Mutations in a nanobody designed against a putative quinol monooxygenase

Target, a putative quinol monooxygenase from Microbacteriaceae (possibly one domain of it): MTYLLINKLTTQPGKRDEVTQILLTSGAAFDDQEACLMSLVSHDTNEDDVVWVQDVWTDRAAHERAMADPRMQEYVRAAIPLLAGMPEQHEIVVAGGKIPFDLG

Starting nanobody (VHH): DVQLVESGGGVVQPGGSLRLSCVASGYISDINFMGWYRQAPGKEREKVAHIADRGYTGYADSAKGRFTISRDESKNTVYLQMNSLRPEDTAAYYCRADDLLRWKHYWGQGTLVTVSS

In silico complex, binder last:
């Protein structure tokens, strides 16, 4: 089943850009990961300390393997002290859709 | 795996206090955040408070000024001190723990808090 993970990350004041850079750098380091179909890092338009991360995976096991990779864990470990609280996470099954842009 | 066991719920009068405890066991060294959520009858589960492994805390607006989250020095026990309780605080209270490195989230079975005269 194709599934979407939606994460709302709240950063410490002034740390949003640093967390964003960590997230983008880790995504680029795994560009050849075929099981990750899409990954978006977005800034909330109203809250200066909120980052949204949306990932689409071919299956849950592939996501679990990617998160267990020591290189990914190093990026996650670097981000954790910059966060102000627990991420809000939603896991949903993709029923279908249309991608209006080529997201690369 | 991580197991979470809540305790400290009960029946109190408005204005009273309770202290909830959540004891984590298993592979707890990898837990980055712990927190308390609640679910009143007919309502969705909502965050009450959280604490990060580096000590940062956060509260829902409904809890600010009345509730305090804290953690034992061992980091395996988290407390929620609830003061000035109101009938609208009546809910099942759930402990949650996050292992962000492994993208794993754990929930306790809940402890019931009833505020009524």
């Amino acid at each position: 089943m194709t599934y979407l993970l939606i994460n709302k990350l709240t950063t410490q004041p002034g740390k949003r850009d640093e967390v964003t850079q960590i997230l983008l750098t880790s995504g680029a380091a795994f560009d050849d990961q075929e099981a990750c179909l899409m990954s978006l890092v977005s800034h909330d338009t109203n809250e200066d300390d909120v980052v949204w991360v949306q990932d689409v995976w071919t299956d849950r096991a592939a996501h679990e393997r990617a998160m267990a990779d020591p290189r990914m864990q190093e990026y996650v470990r670097a981000a954790i002290p910059l966060l102000a609280g627990m991420p809000e996470q939603h896991e949903i099954v993709v029923a279908g859709g249309k991608i209006p842009f080529d997201l690369g | 795996d991580v197991q979470l066991v809540e305790s400290g719920g009960g029946v109190v009068q408005p204005g009273g206090s309770l202290r909830l405890s959540c004891v984590a066991s298993g592979y707890i060294s990898d837990i980055n955040f712990m927190g308390w959520y609640r679910q009143a009858p007919g309502k969705e589960r909502e965050k009450v408070a959280h604490i990060a492994d580096r000590g940062y805390t956060g509260y829902a607006d409904s809890a600010k000024g009345r509730f305090t989250i804290s953690r034992d020095e061992s980091k395996n026990t988290v407390y929620l001190q609830m003061n000035s309780l109101r009938p609208e605080d009546t809910a099942a209270y759930y402990c949650r723990a996050d292992d962000l490195l492994r993208w794993k989230h754990y929930w306790g079975q809940g402890t019931l808090v009833t505020v009524s005269s």

The target site comprises Gln12, Pro13 and Lys15, a helical stretch from Gln73 to Leu82, the loop from Leu83 to Pro87, and Gln89 on a strand. The starting nanobody has no reliably modelled position on the target. All structures and binding outcomes here come from computational prediction, and none is measured. Numbering runs sequentially along each chain, without an antibody scheme. Every mutation is in the nanobody, and each trial is compared with the working design, the best so far.

Trial 1. Valine in place of Leu101, in CDR3, is predicted to improve binding. The nanobody now takes up a defined position, with Val101 against target Gln73 and Arg77. A shorter, branched side chain may fit this helix face more easily. The variant becomes the working design.

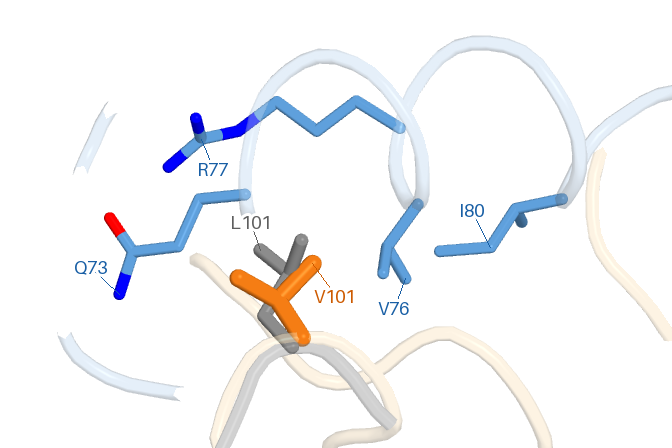
Valine (orange) in place of Leu101 (gray), with target Gln73, Val76, Arg77 and Ile80 in blue. These views use one predicted model apiece and draw its polar contacts as dashes; a bond that most other predictions lack is treated as absent in the text.

Trial 2. Tyrosine in place of Met34, in CDR1, leaves predicted binding about unchanged. Both side chains only graze target Met86, suggesting a marginal position, although neighbouring Phe33 loses contact with target Leu83. Met34 is retained.

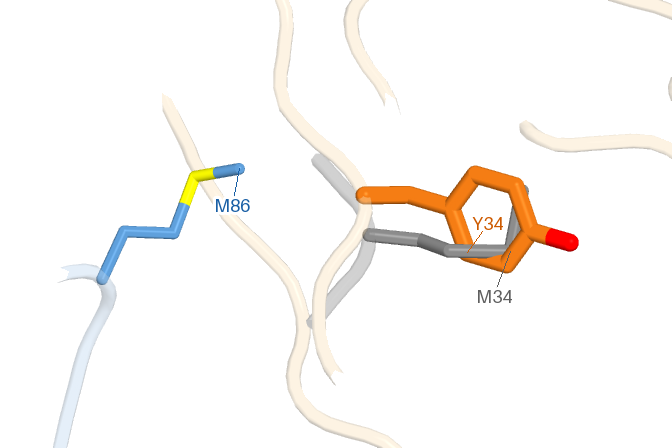
Tyrosine in place of Met34, with target Met86.

Trial 3. Aspartate in place of Arg96 and methionine in place of Val101, both in CDR3, are together predicted to impair binding. Arg96 lies against target Met86 and Val101 against the helix, whereas the variant has no dependable placement. The charge reversal, the longer side chain at 101 or both could be responsible. Neither is kept.

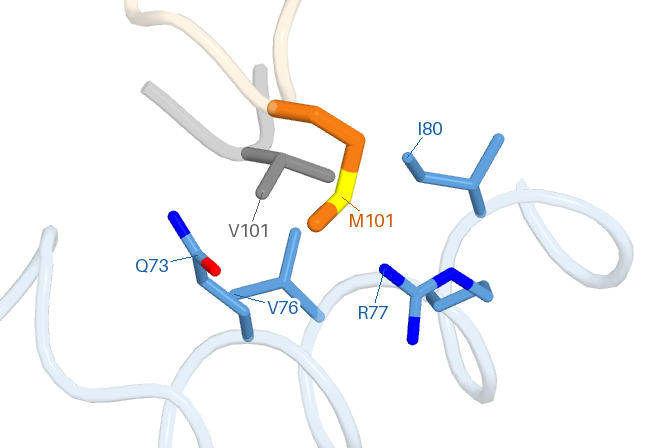
Methionine in place of Val101, with target Gln73, Val76, Arg77 and Ile80.

Trial 4. Isoleucine in place of Phe33, in CDR1, is predicted to impair binding. The phenyl ring covers target Leu83, Gly85 and Met86, and without it the arrangement of the complex is uncertain. Isoleucine is also hydrophobic, so the breadth of a flat ring probably matters against this loop. Phe33 stays.

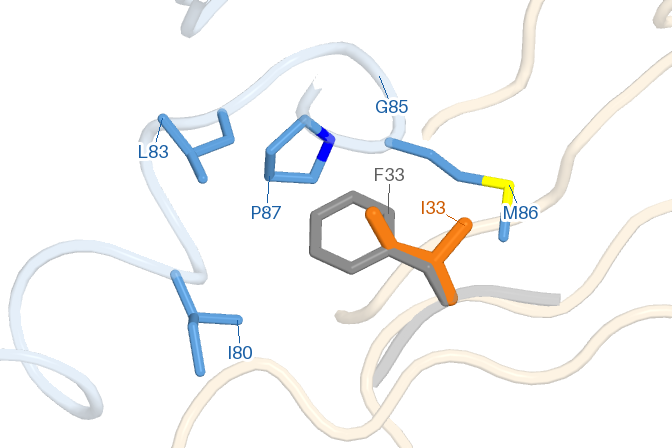
Isoleucine in place of Phe33, the variant overlaid on the earlier pose, with target Ile80, Leu83, Gly85, Met86 and Pro87.

Trial 5. With asparagine in place of Phe33, predicted binding is greatly impaired. Again the nanobody cannot be placed with confidence. A small polar amide offers neither the ring's shape nor its nonpolar surface, which may explain why it fares worse than isoleucine. It is discarded.

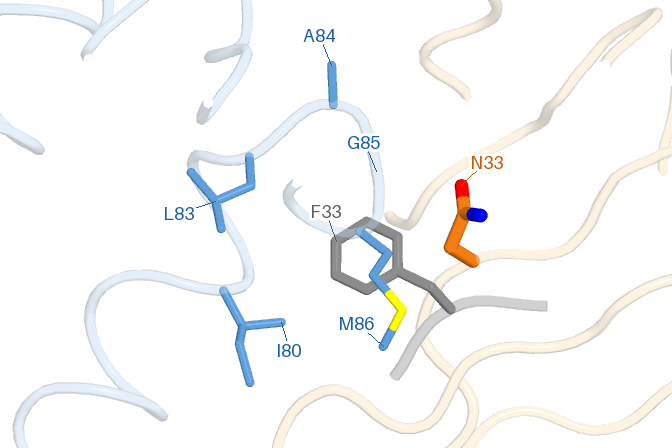
Asparagine in place of Phe33, with target Ile80 and Leu83 to Met86.

Trial 6. Lysine in place of Leu100, in CDR3, is predicted to impair binding severely. Leucine rests on target Ile80 and Pro87, while the lysine variant finds no clear binding position. These nonpolar neighbours would offer a charged amine little in return for shedding its water. Leu100 remains.

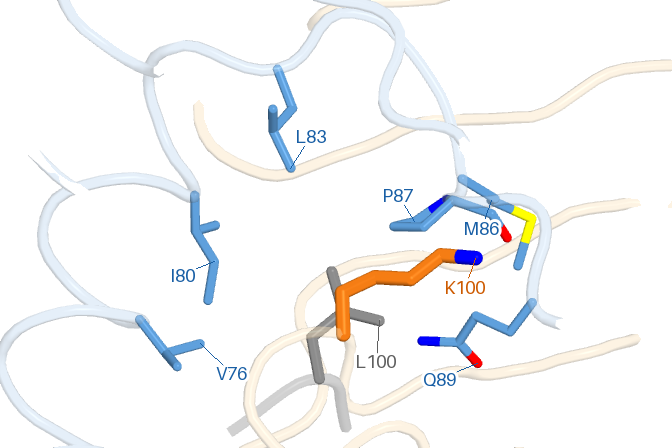
Lysine in place of Leu100, the variant overlaid on the earlier pose, with target residues including Val76, Ile80, Met86 and Pro87.

Trial 7. Serine in place of Asn32, in CDR1, is predicted to improve binding. Either residue touches target Ile80, and the differences lie elsewhere. Nanobody Tyr56 gains target Pro13, and Leu100 reaches target Val76 and Met86. Meanwhile His50 stops packing against target Gly85 and Met86, and Arg96 leaves Met86. The smaller side chain may let the loops settle more favorably. Ser32 joins the working design.

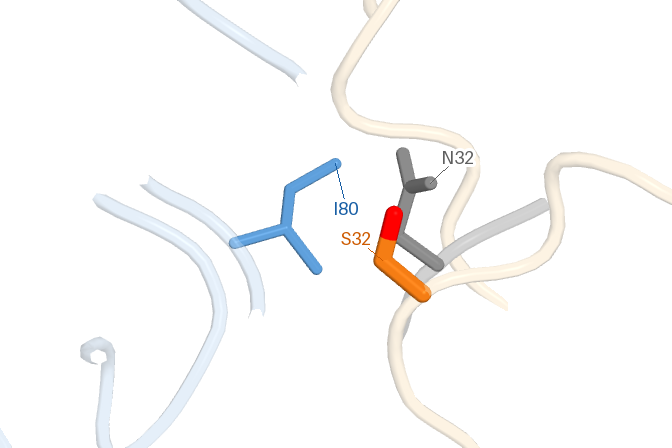
Serine in place of Asn32, with target Ile80.

Trial 8. Tryptophan in place of Tyr56, in CDR2, is predicted to impair binding. It keeps tyrosine's contacts with target Gln12, Pro13 and Ala84 and adds a hydrogen bond to Gln12, while nanobody His50 regains target Gly85. The contacts do not explain the decline, though the larger ring may fit less comfortably. Tyr56 is kept.

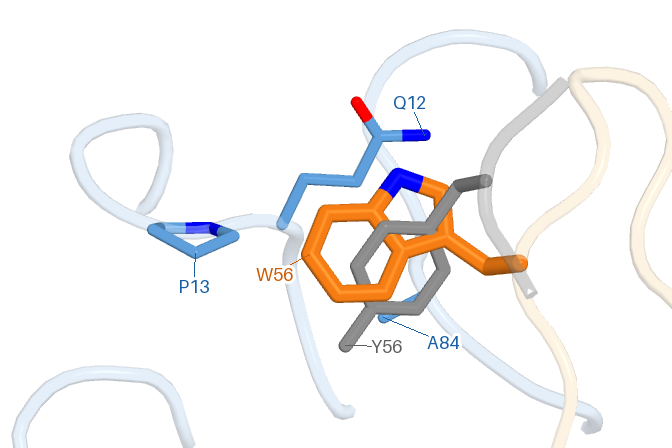
Tryptophan in place of Tyr56, with target Gln12, Pro13 and Ala84.

Trial 9. Serine in place of Asp53 and glutamate in place of Gly58, both in CDR2, are jointly predicted to improve binding. Ser53 preserves the backbone hydrogen bond to target Gln12 and the contact with Pro81, but no longer touches Ile80. Glu58 brushes target Ala84, where glycine makes no lasting contact. Nanobody Phe33 extends onto Ala84, Arg54 leaves target Pro81, and Arg102 is no longer close to the like charge of target Arg77. Removing a carboxylate from nonpolar surroundings and easing that repulsion could both help, but the two mutations cannot be credited separately. Both are carried forward.

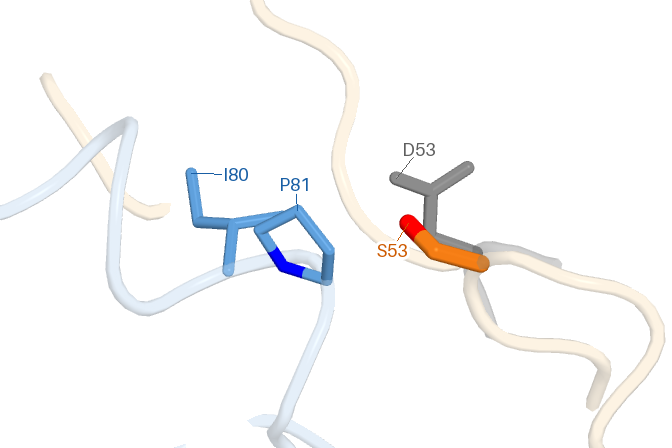
Serine in place of Asp53, with target Ile80 and Pro81.

Trial 10. Glycine in place of Tyr56 is predicted to impair binding sharply. The ring's coverage of target Gln12, Pro13 and Ala84 shrinks to a faint contact with Gln12. Nanobody Ser53 loses both its hydrogen bond and target Pro81, while Arg54 moves from near target Lys15 onto Pro81. Tyrosine appears to steady CDR2 as well as cover the surface, and it is retained.

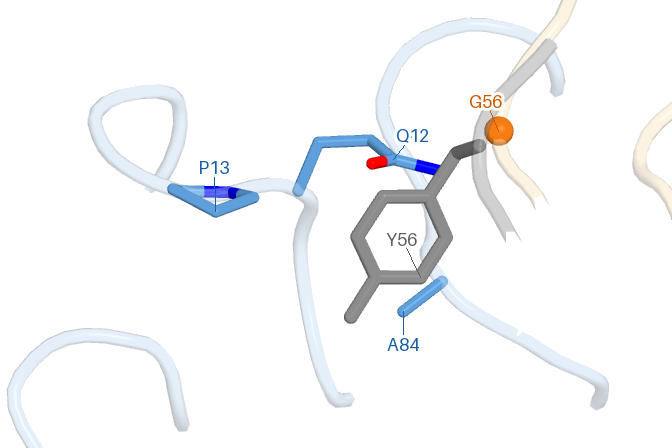
Glycine in place of Tyr56, with target Gln12, Pro13 and Ala84.

Trial 11. Predicted binding is impaired by isoleucine in place of Leu100. The isomer still meets target Ile80, Met86 and Pro87 but misses Val76. Although nanobody Arg54 gains target Pro81, Ser32 loses Ile80, Phe33 loses Met86, and Ser53 loses its hydrogen bond to Gln12. Branching nearer the backbone seems to disturb the fit well beyond this position. Leucine stays.

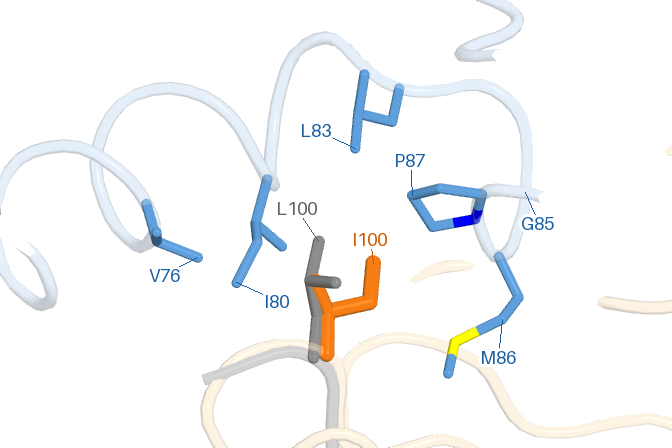
Isoleucine in place of Leu100, with target residues including Val76, Ile80, Met86 and Pro87.

Trial 12. Leucine in place of Ala52, in CDR2, with arginine in place of Trp103, in CDR3, is predicted to impair binding greatly. Ala52 lightly touches target Gln12, Leu83 and Ala84, and Trp103 lies across Met86, Pro87 and Gln89. The variant has no trustworthy pose. Crowding at 52 and loss of the broad indole at 103 are both plausible causes, and both mutations are dropped.

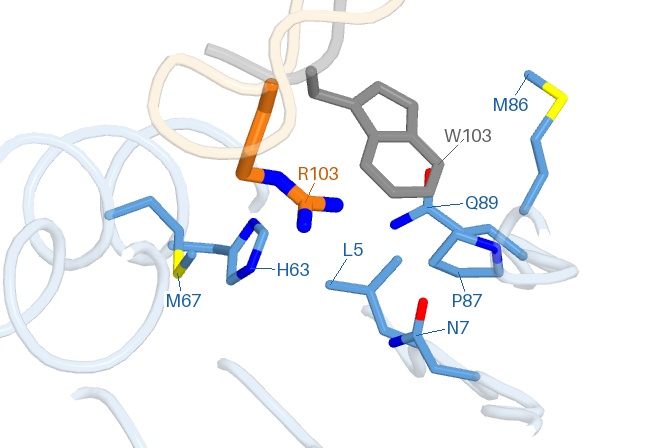
Arginine in place of Trp103, with target residues including Met86, Pro87 and Gln89.

Trial 13. Glutamine in place of Asp98, in CDR3, is predicted to impair binding heavily. It keeps aspartate's contact with target Met86 and adds hydrogen bonds to Gln89 and the backbone of Pro87, but the nanobody shifts. Its Ile31 meets target Val76 and Arg77, Ser32 leaves Ile80, and Phe33 trades Leu83 and Ala84 for Pro87. The new bonds apparently fail to repay the displaced packing. Asp98 remains.

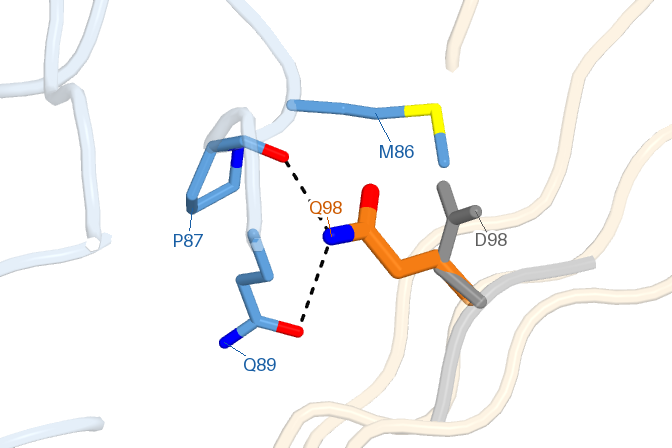
Glutamine in place of Asp98, the earlier nanobody overlaid on the new pose, with target Met86, Pro87 and Gln89.

Trial 14. For glutamate in place of Phe33, the prediction is greatly impaired binding. The ring at this stage spans target Leu83 to Met86, and the variant's placement is unresolved. A carboxylate is likely a poor partner for this largely nonpolar loop. Phenylalanine is retained.

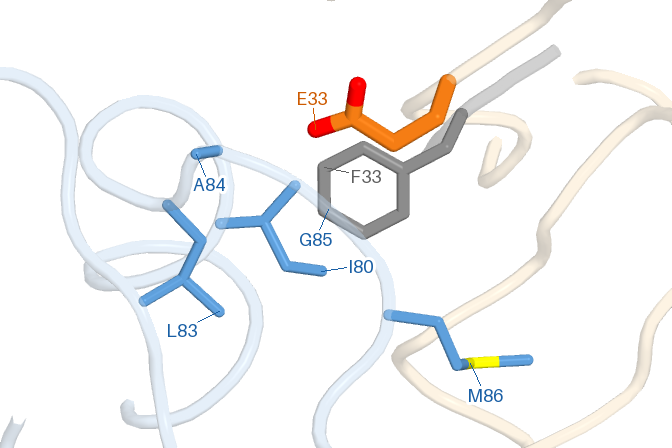
Glutamate in place of Phe33, with target Ile80 and Leu83 to Met86.

Trial 15. Phenylalanine in place of Leu100 is predicted to impair binding severely. The ring keeps leucine's partners and adds target Leu83. However, nanobody Ser53 loses target Gln12 and Pro81, Arg54 moves from near Lys15 onto Pro81, and Arg102 again approaches target Arg77. The extra bulk may push the rest of the interface out of position. The mutation is set aside.

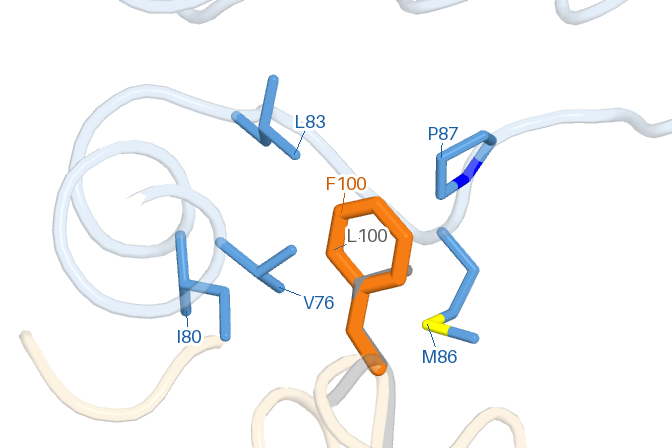
Phenylalanine in place of Leu100, with target Val76, Ile80, Leu83, Met86 and Pro87.

Trial 16. Glutamate in place of Ala52 is predicted to impair binding greatly. Alanine just reaches target Gln12, Leu83 and Ala84, and the variant adopts no well-defined position. Despite those light contacts, the space may tolerate little added size or charge. Ala52 stays.

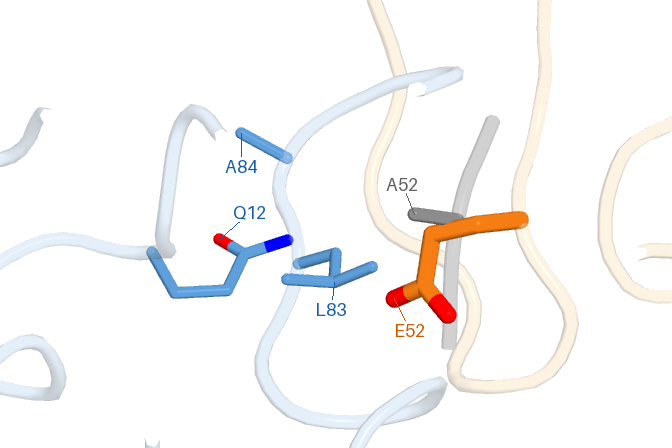
Glutamate in place of Ala52, with target Gln12, Leu83 and Ala84.

Trial 17. Glutamine in place of Asp30, in CDR1, combined with threonine in place of Val101, is predicted to impair binding. The salt bridge from Asp30 to target Arg77 disappears, and Gln30 finds no steady partner. Thr101 makes a backbone hydrogen bond to target Gln73 but lacks valine's packing against Gln73 and Arg77. Either loss could account for the result, and neither mutation is adopted.

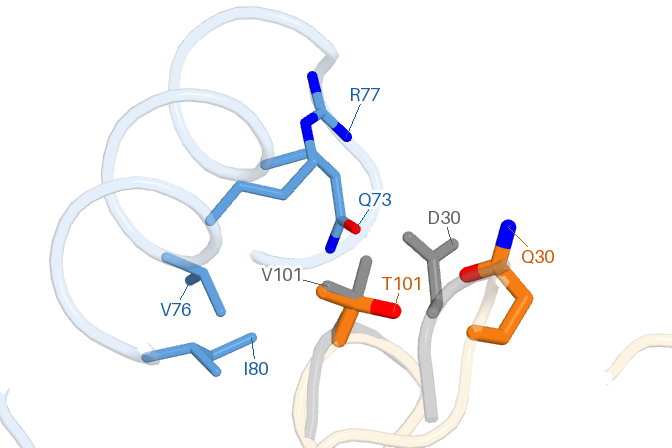
Threonine in place of Val101 and glutamine in place of Asp30, with target Gln73, Val76, Arg77 and Ile80.

Trial 18. Phenylalanine in place of Arg54, in CDR2, is predicted to impair binding. It removes a positive charge near target Lys15 and rests on Pro81. Yet nanobody Ser53 loses Pro81 and its hydrogen bond to Gln12, and Phe33 loses target Ala84. These losses seem to outweigh any relief of repulsion, so Arg54 is kept.

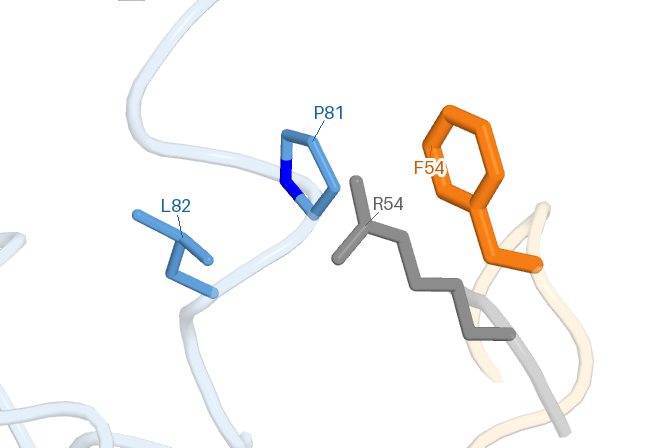
Phenylalanine in place of Arg54, with target Pro81 and Leu82.

The best design is that of trial 9, carrying Ser32, Ser53, Glu58 and Val101. It is predicted to bind far better than the starting nanobody, and its interface is modelled with confidence.

Final nanobody: DVQLVESGGGVVQPGGSLRLSCVASGYISDISFMGWYRQAPGKEREKVAHIASRGYTEYADSAKGRFTISRDESKNTVYLQMNSLRPEDTAAYYCRADDLVRWKHYWGQGTLVTVSS

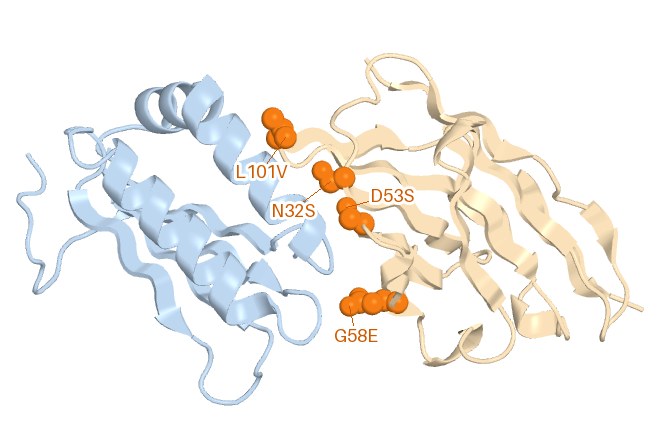
The whole final complex, with the target pale blue, the nanobody pale orange and the side chains that differ from the start as orange spheres.

For this target, the predictions favor closely fitted nonpolar side chains over the helix and the loop that follows it. Nanobody position 33 prefers a phenyl ring on target Leu83 to Met86. Position 100 prefers leucine among target Val76, Ile80, Met86 and Pro87, where even isoleucine falls short. Valine suits 101, against target Gln73 and Arg77, and tyrosine suits 56, over Gln12, Pro13 and Ala84. Small residues are favored at 32 and 52, and aspartate over glutamine at 98.

The modelled interface also includes nanobody Trp103 across target Met86, Pro87 and Gln89, the Asp30 salt bridge to target Arg77, and the Ser53 backbone hydrogen bond to target Gln12, although these positions are varied only in pairs with others. An untested hydrogen bond joins nanobody His50 to the backbone of target Ala84.

The predictions disfavor charge at 33, 52 and 100, larger side chains at 56 and 100, and removal of the ring at 33 or 56. They also disfavor gaining a hydrogen bond or relieving a repulsion at the cost of the surrounding packing.